Student: What surface does this 72-residue minibinder cover? Its target is a PRC-barrel domain-containing protein from Paenibacillus.

Target: MKLLELIGLPVFDIGTGKQVSKVKDICITPDWKITHLQLVSRVRKQDMLIRWEDVTACGDDAVMITSGEAVQMKESASLERAFLSGEAALKGLPVMTSEGSQLGWVADVYFQPNMGNQITGLEISDGLLADLLEGRRQIEGMSRLTWGTDVIVVEESGGASAQSN

Starting binder: MSEERLLEVLEELEEEYGPFLEGIREQEIEEVEYLYRIYGDEDEMSDEEWVEAVRDDFEAFVAAQRRRLARQ

Tutor: It covers strands, loops and short helical stretches, using its second and third helices and the loop between them. The target offers positive charges at Lys22, Lys24, Arg42, Arg44 and Lys91, nonpolar patches around Leu4, Val40 and Leu128, and exposed backbone near Gly92. Every structure and change in binding here is computed, not measured.

Student: In the first trial, is binding tighter or looser after E30L/D56Q/R67S?

Tutor: Much looser, by prediction. The binder's Glu30 and Asp56 form salt bridges with the target's Lys91 and Arg44, which neutral replacements cannot keep, while binder Arg67 only grazes the target. No reliable complex emerges, so the starting design remains the baseline, our best so far.

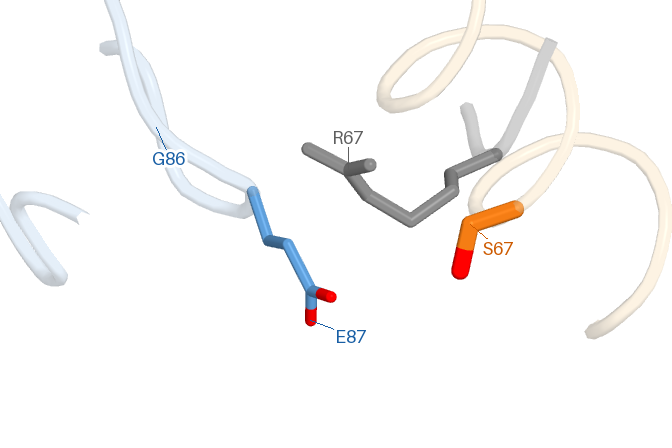
R67S beside target Gly86 and Glu87, with the old side chain gray, the new one orange and target residues blue. Dashes in these pictures mark polar contacts in a single prediction; the text counts only contacts that most of the models share.

Student: After Q27L/I38V, how well does this binder bind?

Tutor: Probably far less well. Binder Gln27 has no steady partner, while Ile38, also in helix 2, rests against target Lys24 and Val40. Valine is shorter and might loosen that fit, but the variant has no dependable placement to confirm it.

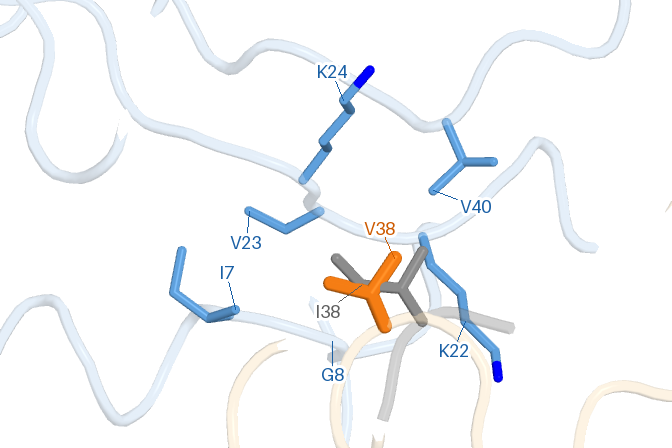
I38V with target Ile7, Lys22, Lys24 and Val40.

Student: True or false: E26I/E42H/E44W would cost the binder some binding.

Tutor: True, and the predicted loss is large. Binder position 26 lets go of target Leu128, and loop position 42 loses its salt bridges to target Lys22 and Arg42. The new tryptophan spreads from target Gln19 to Arg42, but cannot keep glutamate's charge pairing. Broader contact apparently fails to repay these losses.

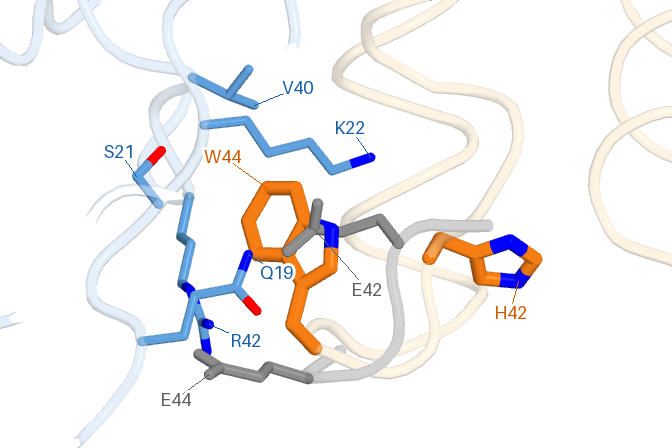
E44W and E42H near target Lys22, Val40 and Arg42, with the old binder laid onto the new pose.

Student: What is the predicted effect of E30D/A64N/R71L on complex formation?

Tutor: It is favored, and this becomes the baseline. Binder Asp30 keeps the salt bridge to target Lys91. In helix 3, Asn64 hydrogen-bonds to the backbone of target Gly86, which alanine's side chain cannot do. Leu71 still touches target Asp150, without arginine's salt bridge. The new hydrogen bond may help, though no substitution is tested alone.

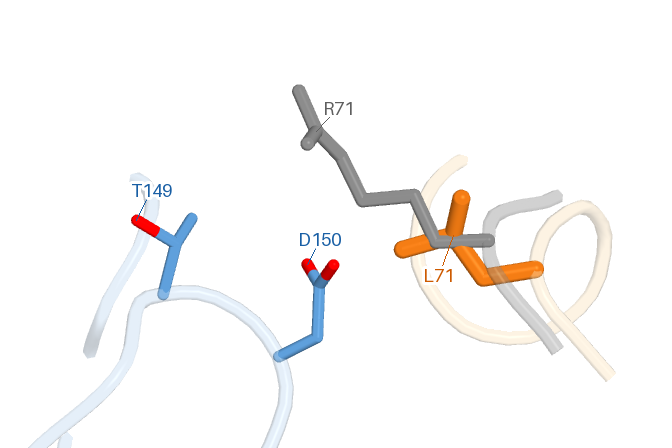
R71L beside target Thr149 and Asp150.

Student: Tighter or looser after Y34F/R37S/N64A?

Tutor: Far looser in the prediction, with no trustworthy bound structure. In the baseline, binder Tyr34 lies on target Leu4 and Leu84, and Arg37 reaches Leu4's backbone and Ile7. Phenylalanine keeps the ring, but serine lacks that reach, and alanine removes the bond to target Gly86.

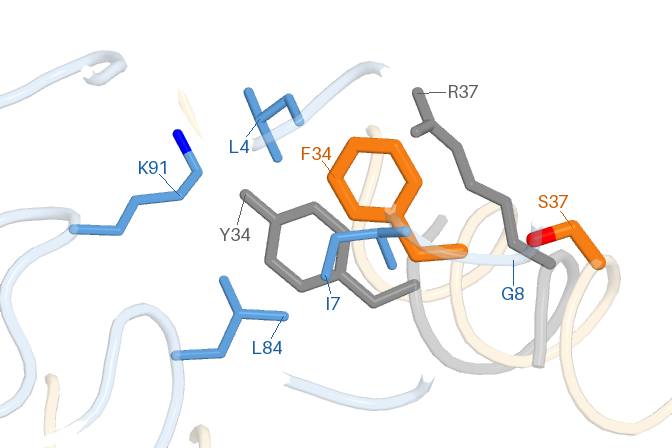
R37S and Y34F near target Leu4, Ile7 and Leu84.

Student: How well does it bind after Y39D/E44D/R67K?

Tutor: Probably much less well, and its position becomes uncertain. In the baseline, binder Tyr39 hydrogen-bonds to target Lys24, Glu44 pairs with target Arg42, and Arg67 engages target Glu87 through both charge and backbone. Two substitutions preserve charge, but length and hydrogen-bond geometry may matter too.

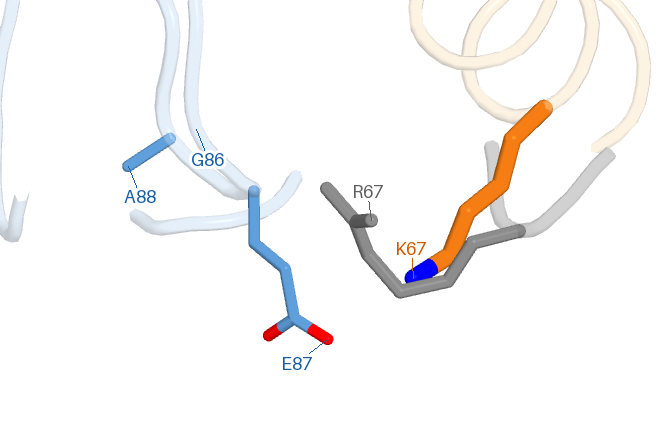
R67K beside target Gly86, Glu87 and Ala88.

Student: True or false: E26Y/M45W would cost some binding.

Tutor: True, a loss is predicted. Binder Tyr26 drops glutamate's contact with target Leu128. In the loop, Trp45 extends methionine's contact with target Arg42 to Val40 and Ser41, but binder Trp50 leaves Val40, and Tyr39 loses its bond to target Lys24. The bulky ring may displace its neighbors.

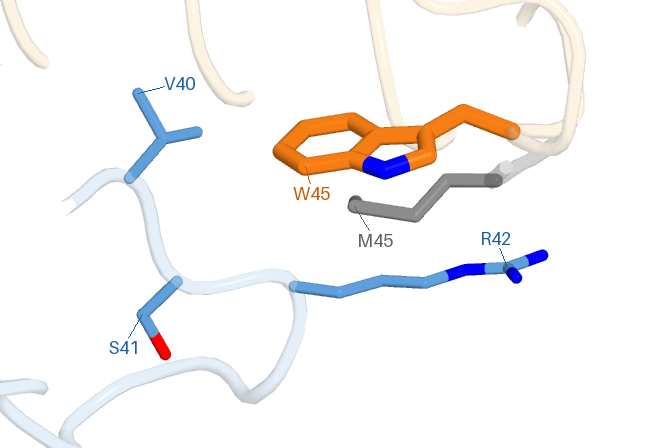
M45W against target Val40, Ser41 and Arg42.

Student: What would R37F/E52Y/D57W do to complex formation?

Tutor: It is predicted to be strongly disfavored, with no convincing docked arrangement. Binder Glu52 and Asp57, in helix 3, pair with target Arg44 and Lys24, and Arg37 bonds to target Leu4's backbone. Aromatic rings supply none of those charges and may crowd the interface.

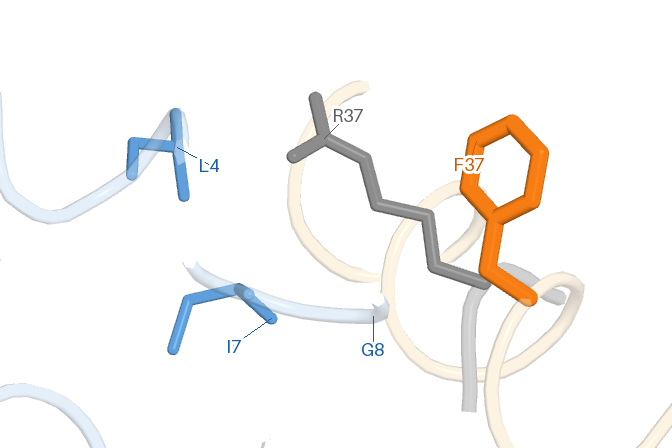
R37F near target Leu4, Ile7 and Gly8.

Student: Tighter or looser after E44P/D56N/R68E?

Tutor: Much looser, as modelled, with no settled complex. Binder Glu44 and Asp56 give up the charges that pair with target Arg42 and Arg44, and proline constrains the loop. Binder Arg68 hydrogen-bonds to target Ala89's backbone, whereas glutamate cannot donate to a carbonyl.

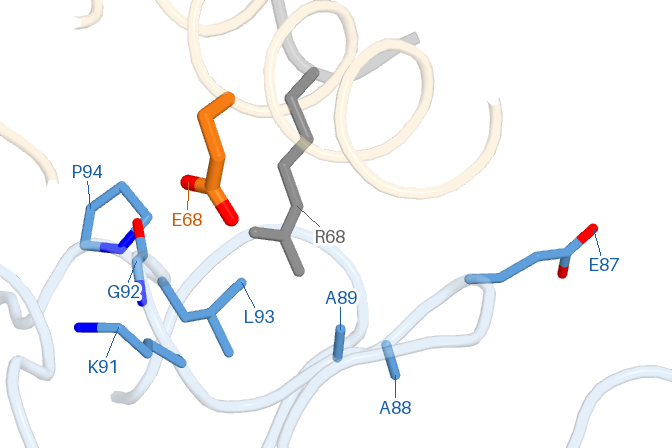
R68E beside the target stretch from Glu87 to Pro94.

Student: After D30Q/E42Q, how well does it bind?

Tutor: Probably less well. Binder Gln30 holds target Lys91 by a hydrogen bond instead of a salt bridge. Binder Gln42 only brushes target Lys22, with which glutamate forms a salt bridge. Both replacements stay polar, suggesting that charge itself matters at one or both positions.

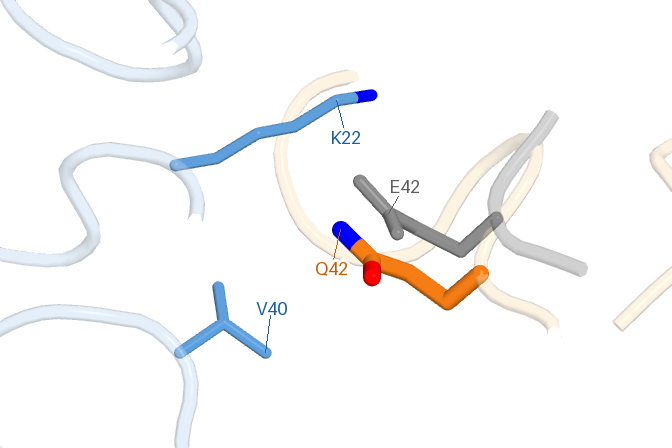
E42Q near target Lys22 and Val40.

Student: True or false: Q27L/Y34N/A60E would cost some binding.

Tutor: False; it is predicted to gain binding and becomes the baseline. Binder Leu27 settles against target Gly92 and Trp105, a suitable nonpolar partner that glutamine does not engage. Asn34 trades tyrosine's contacts with target Leu4 and Leu84 for Ile7. Glu60, unlike alanine, reaches target Ser85 and Gly86's backbone. Binder Glu26 also gains bonds to target Ser125 and Arg136, despite the like charge of Asp131 nearby. Q27L fares badly in its earlier pairing, so context seems important.

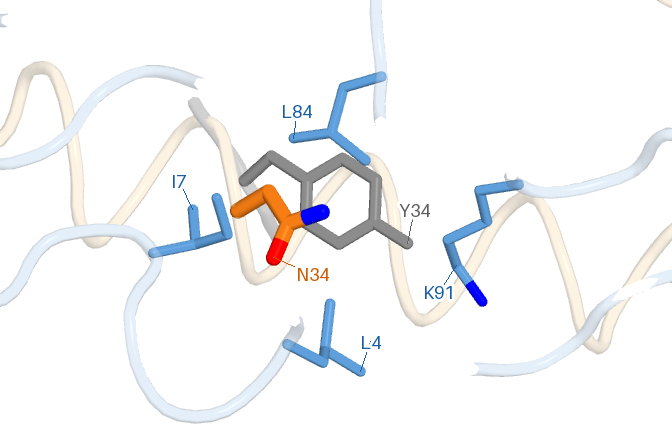
Y34N among target Leu4, Ile7, Leu84 and Lys91.

Student: What is predicted for complex formation with R25N/Q65E/R67A?

Tutor: It is strongly disfavored. Binder position 25 has no steady contact either way, and 65 still just skims target Lys91 and Gly92. Ala67 loses arginine's hydrogen bond to target Glu87's backbone and its salt bridge to Asp150. That is the likeliest cause, although binder Tyr39 also releases target Lys24.

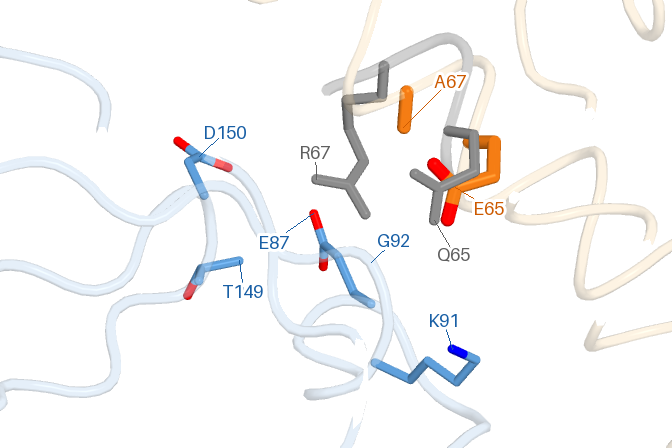
R67A and Q65E near target Glu87, Lys91, Gly92 and Asp150.

Student: Tighter or looser after E31F/N64T?

Tutor: Looser, by prediction. Binder position 31 finds no steady partner with either residue. Thr64 loses asparagine's hydrogen bond to target Gly86, perhaps because its hydroxyl falls short. Farther away, the binder's Tyr39, Gly40 and Glu42 lose bonds to target Lys24 or Lys22.

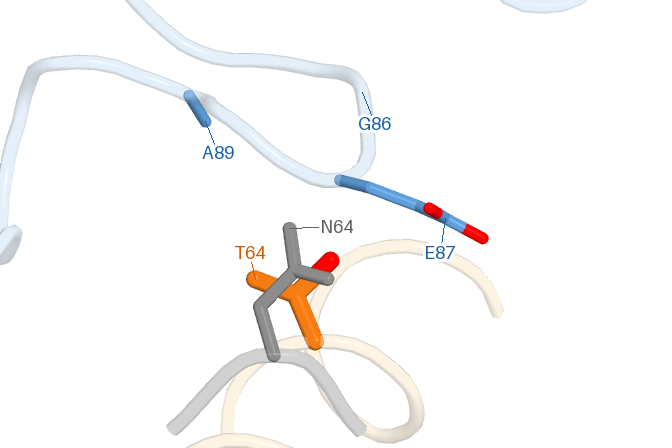
N64T beside target Gly86, Glu87 and Ala89.

Student: How well does it bind after N34Y/N64A?

Tutor: Probably far less well, and it cannot be placed with confidence. Binder Asn34 touches target Ile7, and Asn64 bonds to target Gly86. Both revert to starting residues, so tyrosine may no longer fit these surroundings, or the missing hydrogen bond may be responsible.

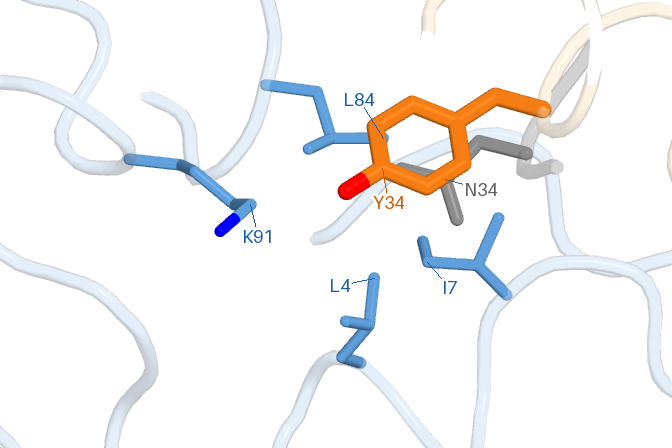
N34Y among target Leu4, Ile7, Leu84 and Lys91.

Student: True or false: L27F/I38N/E52D would cost some binding.

Tutor: True, heavily so in the prediction, which leaves the binding mode unresolved. Binder Leu27 fits against target Gly92 and Trp105, Ile38 against target Ile7 and Lys24, and Glu52 pairs with target Arg44. Phenylalanine may be too bulky, asparagine too polar, or aspartate too short.

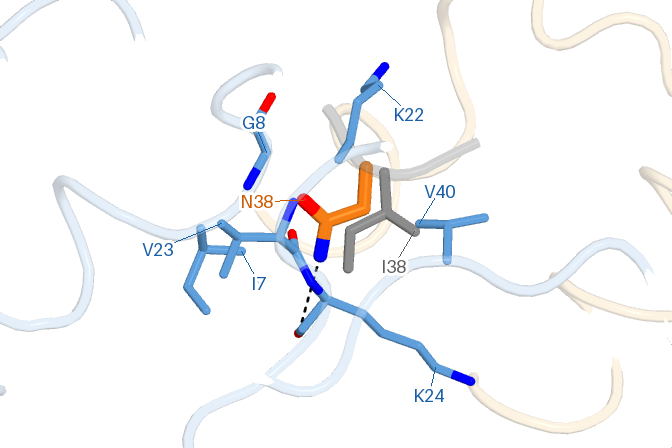
I38N with target Ile7, Lys22, Lys24 and Val40.

Student: What would I38V/M45L do to complex formation?

Tutor: It is predicted to be favored, giving a new baseline. Binder Val38 leaves target Ile7, keeps Lys24 and gains a backbone hydrogen bond to Lys22; perhaps the smaller side chain allows a closer approach. Leu45 touches target Arg42 as methionine does, and binder Glu49 replaces Glu52 as target Arg44's partner. I38V also appears in an earlier losing trial, so it is not helpful in every setting, or its partner there outweighs it.

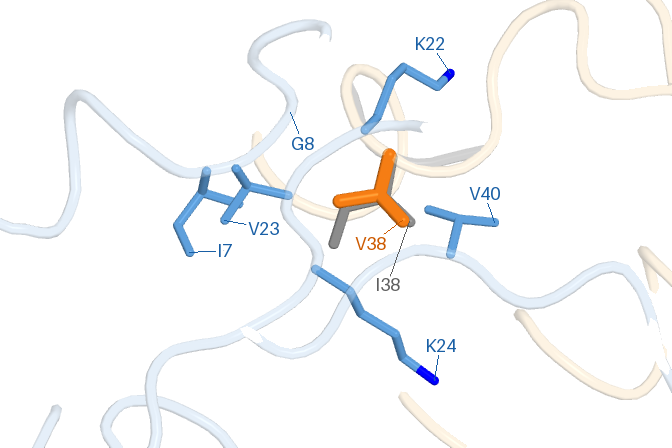
I38V with target Ile7, Lys22, Lys24 and Val40.

Student: Tighter or looser after E44L/E49N/E60F?

Tutor: Much looser, as computed. Binder Leu44 adds contact with target Ser21 and Arg42's backbone, and Phe60 extends from target Ser85 to Gly86. However, Asn49 loses the salt bridge to target Arg44, which binder Glu52 resumes, and binder Gly40 and Glu42 release target Lys22. Removing three acids probably suits this positively charged surface poorly.

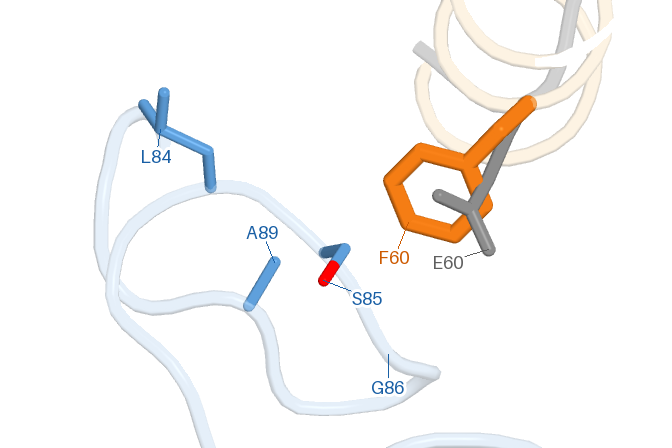
E60F beside target Leu84, Ser85, Gly86 and Ala89.

Student: After E60D/R67K/R68E, how well does it bind?

Tutor: Probably far less well, with no credible bound structure. Binder Glu60 touches target Ser85, Arg67 bonds to target Glu87's backbone, and Arg68 bonds along the target backbone at Glu87, Ala89, Lys91 and Gly92. Reversing Arg68's charge plausibly dismantles that network, though the other substitutions may contribute.

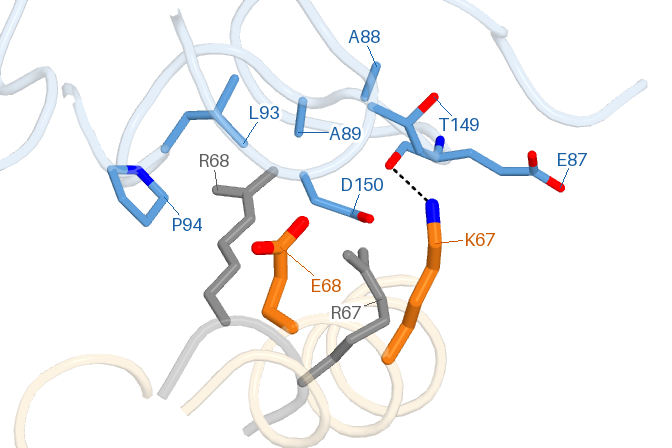
R68E and R67K near target Glu87, Ala89, Leu93 and Asp150.

Student: True or false: E26L/R37M would cost some binding.

Tutor: True, with a large predicted loss. Binder Leu26 touches target Gly127 and Leu128 and avoids the like charge of Asp131, but forfeits glutamate's bonds to Ser125 and Arg136. Met37 keeps the backbone bond to target Lys22, while binder Val38 loses its own. The lost polar bonds probably outweigh the relieved repulsion.

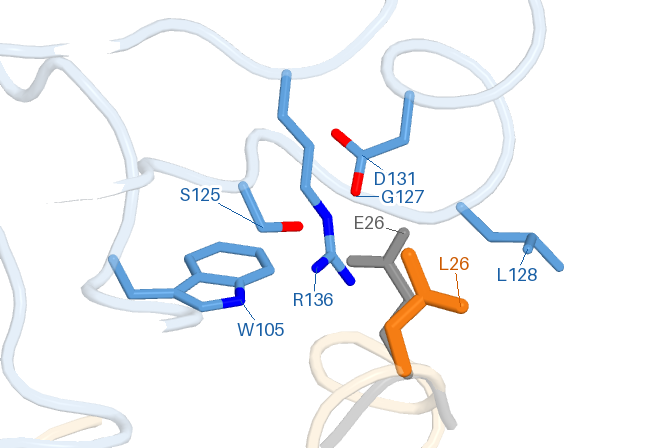
E26L among target Ser125, Leu128, Asp131 and Arg136.

Student: Which design is best overall?

Tutor: The one carrying Q27L/E30D/Y34N/I38V/M45L/A60E/A64N/R71L. It is predicted to bind far better than the start, with a confidently modelled interface.

Final binder: MSEERLLEVLEELEEEYGPFLEGIRELEIDEVENLYRVYGDEDELSDEEWVEAVRDDFEEFVANQRRRLALQ

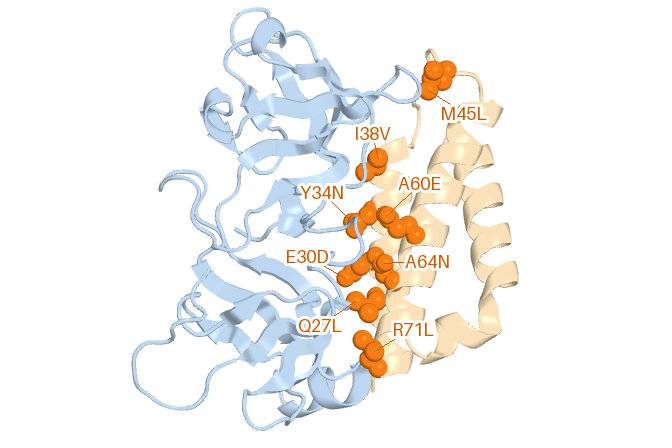
The whole final complex, with the target pale blue, the binder pale orange and side chains that differ from the start as orange spheres.

Student: What does this target want from a binder?

Tutor: Every trial combines substitutions, so individual preferences are inferences. The predictions favor acids facing the target's positive charges: binder Glu26 at Arg136, Asp30 at Lys91, Glu42 at Lys22 and Arg42, Glu49 at Arg44, and Asp57 at Lys24. They favor hydrogen-bond donors along the target backbone from Gly86 to Gly92, supplied by binder Asn64, Arg67 and Arg68.

Between these, they favor modest nonpolar side chains: binder Leu27 on target Trp105, Val38 on Lys24, and Leu45 on Arg42, alongside the retained Trp50 on Val40. The binder's compact Asn34 sits against target Ile7, and its backbone from 37 to 40 bonds with target Lys22.

The predictions argue against neutralizing the interface acids, replacing the arginines at binder positions 67 and 68, and adding aromatic bulk at the expense of polar bonds.